# Swapping residues in an antibody against a MerR family regulator

The target is a MerR family transcriptional regulator from Actinomycetes.

Target sequence: MRIGALSRETGVSPRLLRYYEEQGLLTSFREEGGHRRYGQDAPVVVRRIRTLLAAGLPTKVIRDVLPCASGSGEVLDACTLGHLRDRLAALEQQLTEIRTARDSLAALVAATEHAEQTAPLAGAA

Starting antibody Fv, numbered sequentially along its heavy and light chains: VH: EVKLVESGGGLVQPGGSLSLSCAASGFTFNKYMMTWVRQPPGKALEWLALILSLGGGTTTEYSASVKGRFTISRDNSQSILYLQMNALRAEDSATYYCTRGGLAYDDMDYWGQGTTLTVSS VL: DIQMTQSPASLSVSVGETVTITCRATKNDDEYVAWYQQKQGRSPQLLVYAADKLADGVPSRFSGSGSGTQFSLRINSLQSEDFGNYYCQHDSENSITFGGGTKLEIK

Computed backbone of the complex, before any changes:
Amino acid sequence: MRIGALSRETGVSPRLLRYYEEQGLLTSFREEGGHRRYGQDAPVVVRRIRTLLAAGLPTKVIRDVLPCASGSGEVLDACTLGHLRDRLAALEQQLTEIRTARDSLAALVAATEHAEQTAPLAGAA
Amino acid sequence: EVKLVESGGGLVQPGGSLSLSCAASGFTFNKYMMTWVRQPPGKALEWLALILSLGGGTTTEYSASVKGRFTISRDNSQSILYLQMNALRAEDSATYYCTRGGLAYDDMDYWGQGTTLTVSS
Amino acid sequence: DIQMTQSPASLSVSVGETVTITCRATKNDDEYVAWYQQKQGRSPQLLVYAADKLADGVPSRFSGSGSGTQFSLRINSLQSEDFGNYYCQHDSENSITFGGGTKLEIK
């Protein structure tokens, strides 16, 4: 299929599809006339790329794990587990940091609101 | 709502430099390709540059008319798009629009109101 | 780069008429066009993307068609708010190209 058809089938812009090819994630062939042509499995490969990007994997890591991915692109093979576990651990650490920041801010808001409700009129200076 | 606001236009002498900015709001900025398009008074639209989303490595592309003179960049933390313009010429006089690219296609689904650049002595 | 030839350059028509604007690319790269409307003193607005898909909020009297090297925008039952400039835009591997525009005027 050509790039326009792949774009319409996957909902991914032609420029992103060309970027994926440049990064070694997606393979195309040039037909007579110079147009890009993709194999019948290209939509599945694009869905795999999108799943791994949504999980926060960088493109260089995605390139390493794509050869071991199988199925519809929504379920990944066990050979990706090391990369997935590393990313999950990083996300868990980020969640902890964000939760701590949220709790600290919430405490500041509560303390500030309480001080406003109990404060003398500001014109006392 | 999606909002794009350009600023930084003005009067510049030939050979001068100017930086445009575009403040974006109402959407997740880093997911979208962004572009600059200009329109000289009474003339057609001309695409200048684009910068891909974070998932596209923020790769840049330039029209032949501005390659080497203009630089597109983005600050995803502040949701600001930039265009650095150097070696300005009289033919660069135009209204400059900030545009957002669609997620599934490379159309320009939202446009700012534009900022005007005049290059004259 | 691919050049886009947009025609006609101008049209003078009455409310209620049907108009067709065309864009022709210098070669077929299997990519599609978008169509934009620019009312006087305003920024452009997307009408059609991917050749035949209507943007949100655009009235159904607008339609796009075409593939390969030839693309068209059709406006059925022209309304007074439809007067202005129309541009096609083609996306290619190394550039984005606009047509020269079509000025749609009230007769």
């Amino acid at each position: 299929m050509r790039i326009g058809a792949l774009s319409r089938e996957t909902g991914v812009s032609p420029r992103l599809l060309r970027y994926y090819e440049e990064q070694g994630l997606l393979t195309s062939f040039r037909e007579e006339g110079g147009h890009r042509r993709y194999g019948q499995d290209a939509p599945v490969v694009v869905r795999r790329i999108r799943t791994l990007l949504a999980a926060g994997l960088p493109t260089k890591v995605i390139r390493d794990v794509l050869p071991c991915a199988s199925g519809s692109g929504e379920v990944l093979d066990a050979c990706t587990l090391g990369h997935l576990r590393d990313r999950l651990a990083a996300l868990e650490q980020q969640l902890t940091e964000i939760r701590t920041a949220r709790d600290s801010l919430a405490a500041l808001v509560a303390a500030t609101e309480h001080a406003e409700q109990t404060a003398p009129l500001a014109g006392a200076a | 709502e999606v909002k794009l606001v350009e600023s930084g236009g003005g009067l510049v002498q030939p050979g001068g430099s100017l930086s445009l900015s575009c403040a974006a709001s109402g959407f997740t900025f880093n997911k979208y390709m962004m572009t600059w398009v200009r329109q000289p008074p009474g003339k057609a639209l001309e695409w200048l540059a684009l910068i891909l989303s974070l998932g596209g490595g923020t790769t840049t592309e330039y029209s032949a008319s501005v390659k080497g003179r203009f630089t597109i960049s983005r600050d995803n933390s502040q949701s600001i798009l930039y265009l650095q313009m150097n070696a300005l010429r009289a033919e660069d006089s135009a209204t400059y629009y900030c545009t957002r690219g669609g997620l599934a296609y490379d159309d320009m689904d939202y446009w700012g109101q534009g900022t005007t650049l005049t290059v004259s002595s | 780069d691919i050049q886009m030839t947009q025609s006609p350059a101008s049209l003078s028509v009455s409310v209620g008429e049907t108009v067709t604007i065309t864009c022709r690319a210098t070669k077929n790269d299997d990519e599609y066009v978008a169509w934009y409307q620019q009312k006087q003193g305003r920024s452009p607005q997307l009408l059609v993307y991917a050749a035949d898909k209507l943007a949100d909020g655009v009235p159904s009297r607008f339609s796009g068609s075409g593939s390969g090297t030839q693309f068209s925008l059709r406006i059925n039952s022209l309304q007074s708010e439809d007067f202005g400039n129309y541009y096609c835009q083609h996306d290619s591997e190394n550039s984005i190209t606009f047509g020269g525009g079509t000025k749609l005027e009230i007769k």

Every structure and binding effect described here is computed, and none is measured.

1. The first mutant swaps heavy Leu52 to Ser and light Asn94 to Tyr. The leucine rests against target Arg15, which the asparagine only grazes. The mutant comes out behind in the prediction, so the starting design remains the current lead. With no reliable pose, its new contacts are unknown. Serine may offer too little nonpolar surface, but either swap could be responsible.

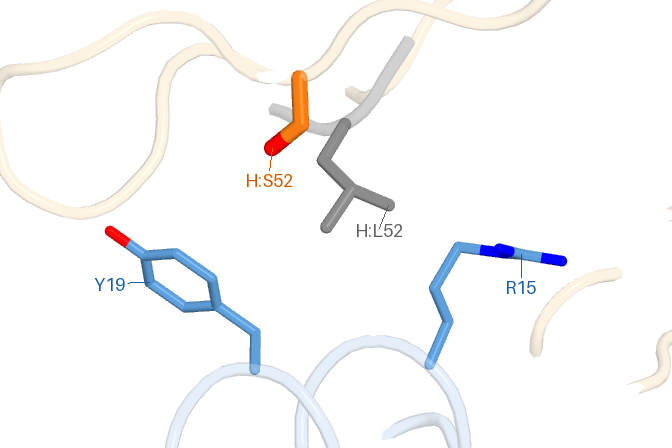
Heavy Leu52 to Ser near target Arg15 and Tyr19, with the old side chain gray, the new one orange and target residues blue. Here and below, any dashes link polar atoms that lie close in one sampled model; the text follows the consensus of the predictions, so the two can differ.

2. Next come heavy Leu50 to Arg and light Lys53 to Ser. The leucine lies against target Arg15, while the lysine sits near the similarly charged target Arg8. The pair is predicted to be harmful and is dropped. No dependable structure emerges, though a positive charge beside target Arg15 could plausibly outweigh any relief from removing the lysine.

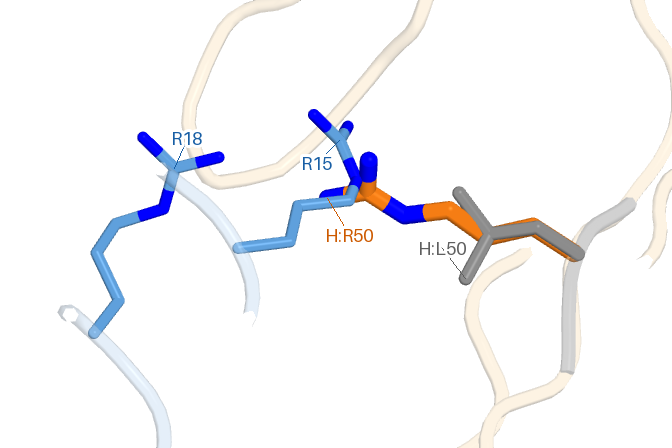
Heavy Leu50 to Arg, laid onto the earlier pose, with target Arg15 and Arg18.

3. Light Asp52 to Tyr replaces a CDR-L2 residue that forms a salt bridge with target Arg8. The mutant comes out about level in the prediction and is not kept. Tyrosine only brushes that arginine, but light Tyr32 gains a hydrogen bond to it, which may compensate.

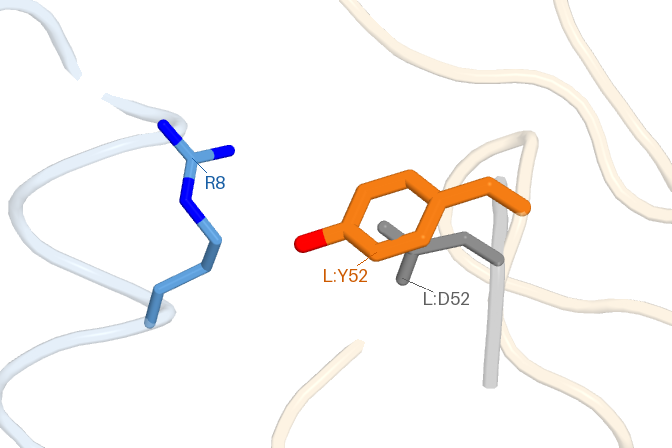
Light Asp52 to Tyr beside target Arg8.

4. Heavy Leu103 to Ile alters a CDR-H3 residue in faint contact with target Gly11, Val12 and Ser13. The swap is predicted to be harmless, with no gain, so leucine stays. Isoleucine merely skims target Gly11, Ser13 and Arg50, suggesting that branching matters little in so loose a fit.

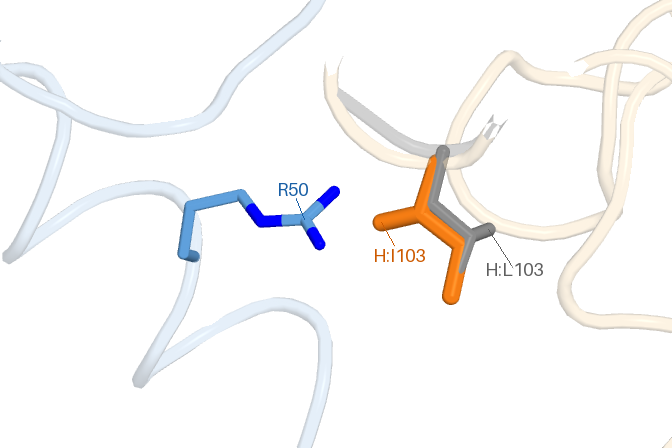
Heavy Leu103 to Ile beside target Arg50.

5. Light Asp52 to Ser again replaces the salt-bridge partner of target Arg8. By the model, this mutant is about as likely to bind as the current lead, which stands. Serine makes no lasting target contact, while light Asp91 gains a salt bridge to target Arg18. Since both large and small replacements are tolerated, the original bridge appears dispensable.

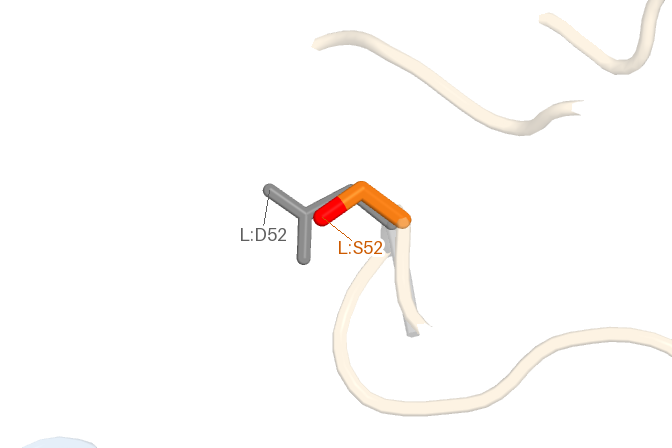
Light Asp52 to Ser, with the old binder laid onto the new pose.

6. This mutant combines heavy Leu50 to Phe with light Asp30 to Pro. The leucine contacts target Arg15; the aspartate forms a salt bridge with target Arg2 but also lies near the negative target Glu31. The mutant is less likely to bind, by the model, and is set aside. Its pose is uncertain, leaving crowding by the ring, the missing charge and a stiffened CDR-L1 as possible causes.

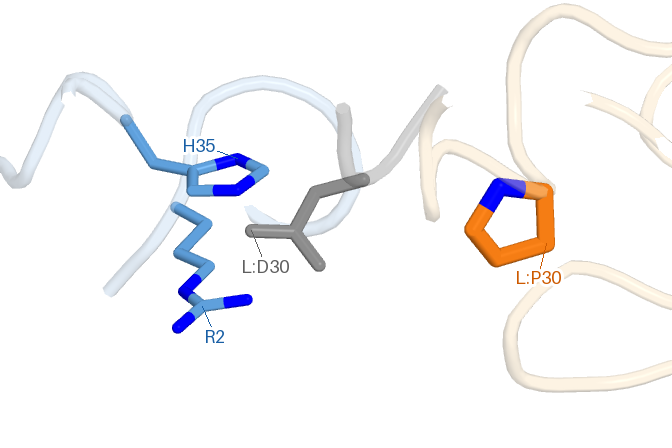
Light Asp30 to Pro, laid onto the earlier pose, with target Arg2 and His35.

7. Heavy Leu50 to Phe now accompanies heavy Gly56 to Tyr, both in CDR-H2. The leucine meets target Arg15, and the glycine lightly touches target Leu16 and Tyr19. The prediction puts this mutant behind the current lead, which is retained. Again there is no trustworthy pose. Phenylalanine is common to this setback and the last, making it a suspect, although it is never tried alone.

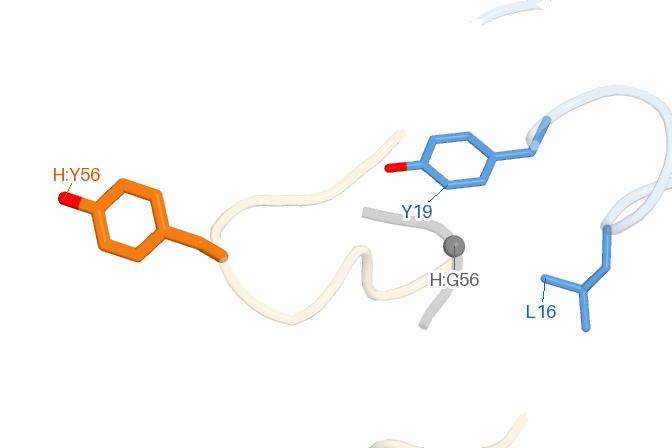
Heavy Gly56 to Tyr, laid onto the earlier pose, with target Leu16 and Tyr19.

8. In the same loop, heavy Ser53 to Thr joins heavy Gly57 to Val. The serine just reaches target Leu16, and the glycine grazes target Tyr19. Together the swaps are predicted to be helpful, and this mutant becomes the current lead. Threonine has no persistent target contact, but the valine's backbone hydrogen-bonds to target Tyr19. Heavy Leu52 shifts from target Arg15 to Leu16, heavy Met33 meets target Arg15, and heavy Leu54 reaches target Tyr20, while CDR-H3 loses contacts with target Ser7 and Arg8. Both new residues branch close to the backbone and may restrain CDR-H2 in a useful shape, though their contributions cannot be separated.

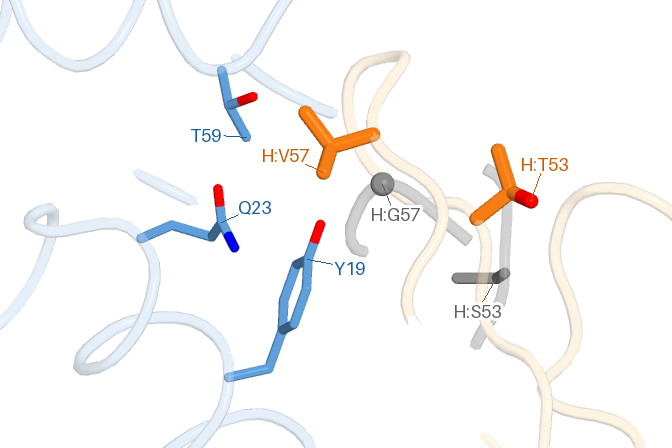
Heavy Gly57 to Val and Ser53 to Thr near target Tyr19, Gln23 and Thr59, with the old binder laid onto the new pose.

9. Heavy Leu52 to Ile is paired with heavy Val57 to Ala. The leucine now lies against target Leu16 and Tyr19, and the valine's backbone bonds to that tyrosine. This mutant comes out ahead in the prediction, and both swaps carry forward. Isoleucine spans target Arg15, Leu16 and Tyr19, while alanine preserves the backbone bond. Heavy Thr59 gains a hydrogen bond to target Glu22, and light Asp30 gains one to target Gly4 while losing its bridge to target Arg2. A closer fit along the helix bearing target Tyr19 may explain the pair's advantage.

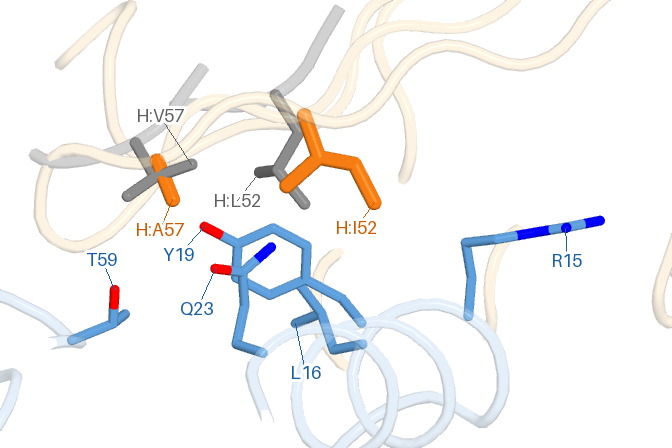
Heavy Leu52 to Ile and Val57 to Ala with target Arg15, Leu16, Tyr19, Gln23 and Thr59.

10. The next swaps are heavy Asp106 to Arg and light Ser92 to Asn. The aspartate hydrogen-bonds to target Ser13 and the backbone of target Arg15, while the serine's backbone also bonds to that arginine. By the model, the mutant is far less likely to bind, and it is discarded. It cannot be placed reliably. Aspartate generally suits the exposed backbone amides at the start of a helix, so a long positive side chain here is a plausible culprit.

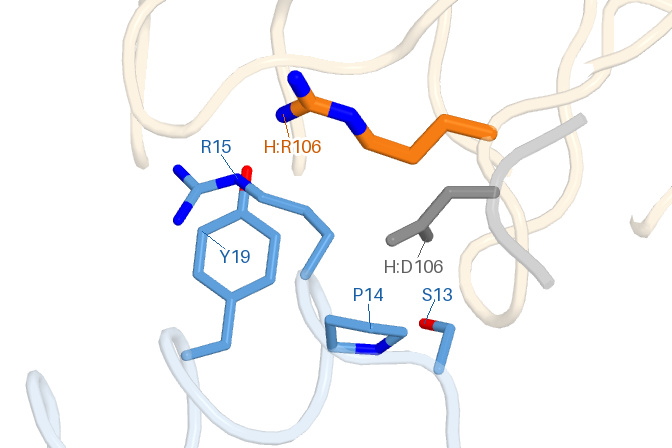
Heavy Asp106 to Arg with target Ser13, Pro14, Arg15 and Tyr19.

11. Light Tyr32 to Ile comes with light Glu93 to Pro. The tyrosine leans on target Arg8; the glutamate bridges to target Arg30 and Arg36, touches Arg18 and bonds to Arg15 through its own backbone. The pair is predicted to be very harmful and is not kept. Isoleucine contacts target Pro14, while proline only skims target Arg15, Arg18 and Arg36. Losing the acid that faces this positive patch probably contributes, although the isoleucine may share the blame.

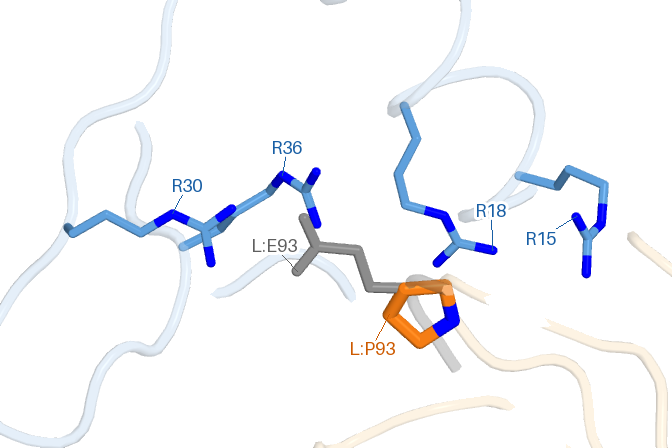
Light Glu93 to Pro with target Arg15, Arg18, Arg30 and Arg36.

12. This mutant takes light Asp30 to Glu and light Ile96 to Gly. The aspartate now bonds to the backbone of target Gly4 and Ala5 and bridges to Arg8; the isoleucine hardly reaches target Arg15. It falls behind in the prediction, leaving the current lead in place. Glutamate keeps the bridge but loses those bonds, and the backbones of light Ser92 and Glu93 release target Arg15. The longer acid may fit poorly, or glycine may loosen CDR-L3.

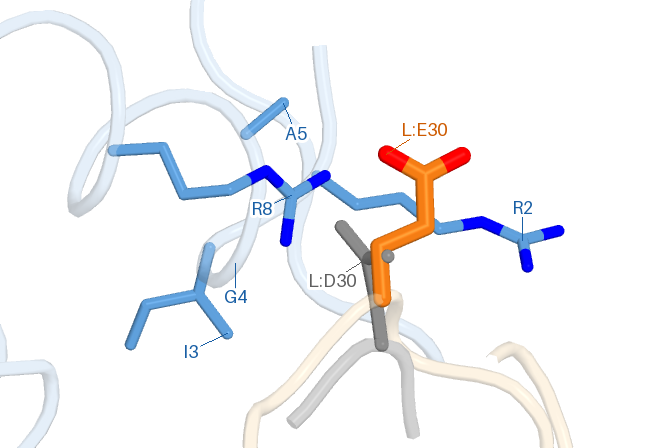
Light Asp30 to Glu with target Arg2, Ile3, Gly4, Ala5 and Arg8.

13. Light Glu31 to Tyr changes a CDR-L1 residue that sits against target Ile3 and Pro14 and forms a salt bridge with target Arg18. The mutant is more likely to bind, by the model, and becomes the current lead. Tyrosine gives up the bridge but keeps the nonpolar neighbours, which probably suit a ring better than a charge. Target Arg18 finds other partners in heavy Glu61 and the backbone of light Glu93. Here the predicted gain belongs to a single swap.

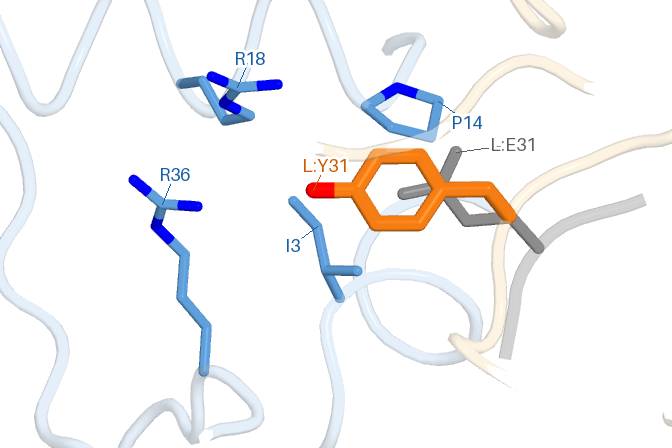
Light Glu31 to Tyr with target Ile3, Pro14, Arg18 and Arg36.

14. Heavy Leu50 to Trp enlarges a side chain that rests on target Arg15. The swap is predicted to be harmful, so leucine stays. Tryptophan still touches that arginine, but heavy Ile52 loses contact with it and heavy Glu61 loses its salt bridge to it, despite new hydrogen bonds elsewhere. Excess bulk is a reasonable explanation, consistent with the earlier arginine and phenylalanine mutants at this position.

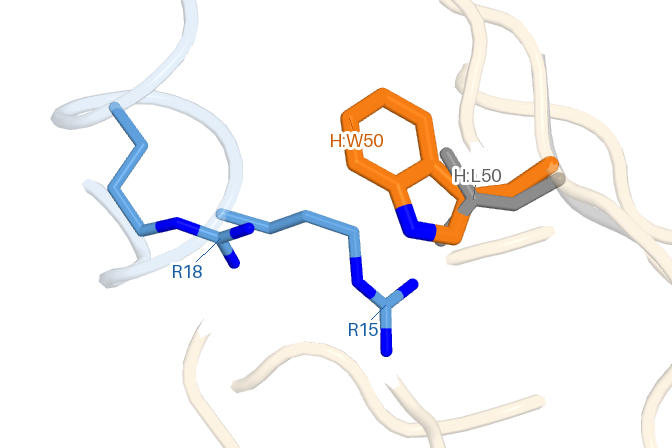
Heavy Leu50 to Trp beside target Arg15 and Arg18.

15. Heavy Ile52 to Arg is combined with light Lys27 to Asn. The isoleucine covers target Arg15, Leu16 and Tyr19, whereas the lysine has no regular target partner. This mutant comes out far behind in the prediction and is dropped. The new arginine retains target Leu16 and Tyr19, but both it and heavy Met33 lose target Arg15. Since asparagine also stays clear of the target, repulsion between the arginines seems the likelier cause.

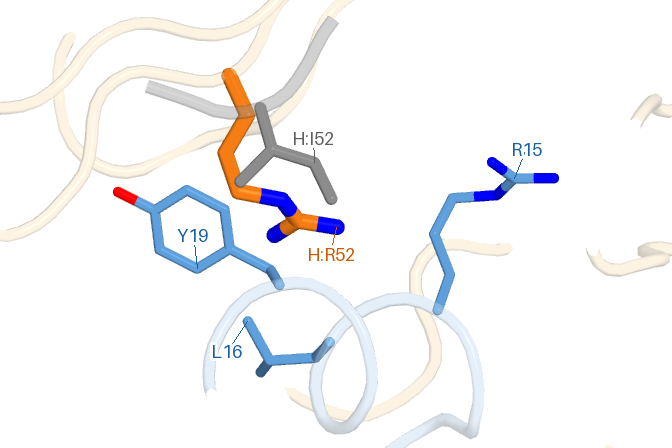
Heavy Ile52 to Arg with target Arg15, Leu16 and Tyr19.

16. Light Tyr32 to Glu accompanies light Asp91 to Ser. The tyrosine now hydrogen-bonds to target Ser7 and touches Pro14, while the aspartate bridges to target Arg15. The prediction is essentially unchanged, and the current lead stands. Glutamate forms a salt bridge with target Arg8 and serine hydrogen-bonds to target Arg15, although heavy Asp106 lets go of target Ser13. The new polar contacts may roughly repay those lost.

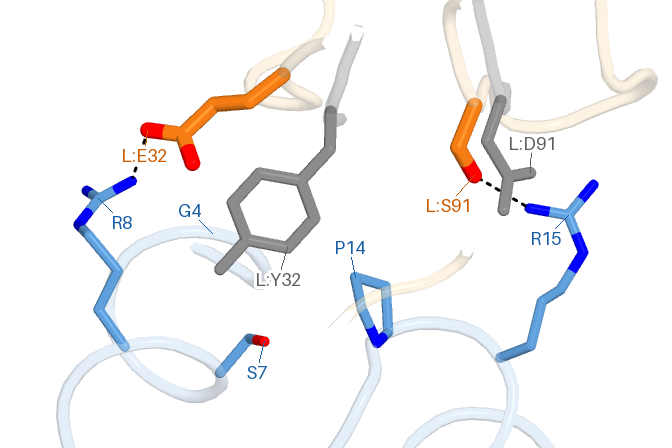
Light Tyr32 to Glu and Asp91 to Ser with target Gly4, Ser7, Arg8, Pro14 and Arg15.

17. Heavy Thr59 to Tyr is paired with light Glu93 to Gln. The threonine touches target Tyr19 and hydrogen-bonds to target Glu22; the light-chain glutamate bridges to target Arg30 and Arg36. By the model, this mutant is much less likely to bind, and neither swap is kept. Tyrosine touches the same residues without the hydrogen bond, and heavy Ala57 loses its bond to target Tyr19. Glutamine bonds to the backbone of target Gly34 but cannot form salt bridges. As with proline there, the missing charge probably matters, though disruption of CDR-H2 may too.

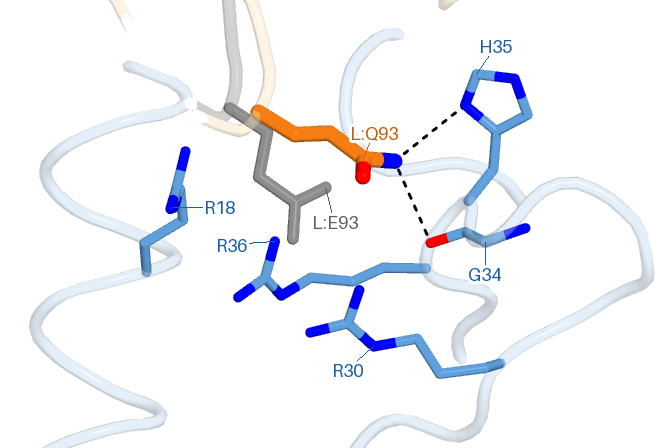
Light Glu93 to Gln with target Arg18, Arg30, Gly34, His35 and Arg36.

The best design overall is mutant 13, carrying heavy Leu52 to Ile, Ser53 to Thr and Gly57 to Ala, plus light Glu31 to Tyr. It comes out far ahead of the start in the prediction, with moderate confidence in its modelled interface.

Final design: VH: EVKLVESGGGLVQPGGSLSLSCAASGFTFNKYMMTWVRQPPGKALEWLALIITLGGATTTEYSASVKGRFTISRDNSQSILYLQMNALRAEDSATYYCTRGGLAYDDMDYWGQGTTLTVSS VL: DIQMTQSPASLSVSVGETVTITCRATKNDDYYVAWYQQKQGRSPQLLVYAADKLADGVPSRFSGSGSGTQFSLRINSLQSEDFGNYYCQHDSENSITFGGGTKLEIK

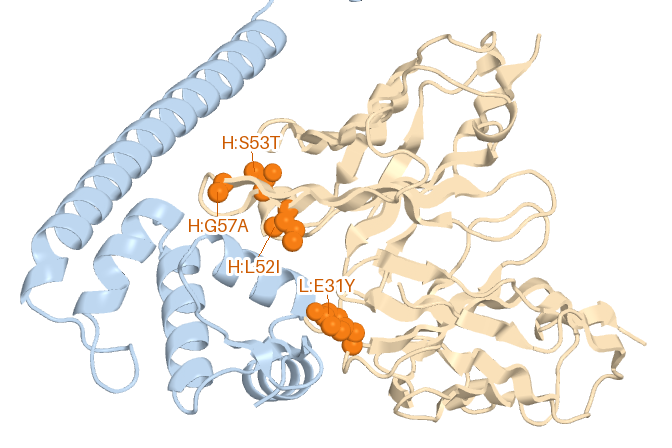
The whole final complex, with the target pale blue, the binder pale orange and side chains that differ from the start as orange spheres.

The predictions favor a binder that surrounds target Arg15 with moderately sized nonpolar side chains and polar partners. Heavy Met33, Leu50 and Ile52 supply the packing, heavy Glu61 and light Asp91 the salt bridges, and heavy Asp106 the hydrogen bonds at the start of the helix. Further along, they favor a CDR-H2 whose backbone reaches target Tyr19, with heavy Thr59 bonding to target Glu22. On the light chain, they favor tyrosine at position 31 against target Ile3 and Pro14, an acid at 93 facing target Arg30 and Arg36, and possibly the short aspartate at 30 beside target Gly4.

Light position 52 and heavy position 103 tolerate the replacements tried, as do light 32 and 91 when changed together, so not every salt bridge appears essential. The predictions argue against extra bulk at heavy 50, positive charge at heavy 50, 52 or 106, and removing the acid at light 93. Of these preferences and warnings, those for light Tyr31 and against heavy Trp50 are the firmest, because the others rest on paired swaps or modelled contacts alone.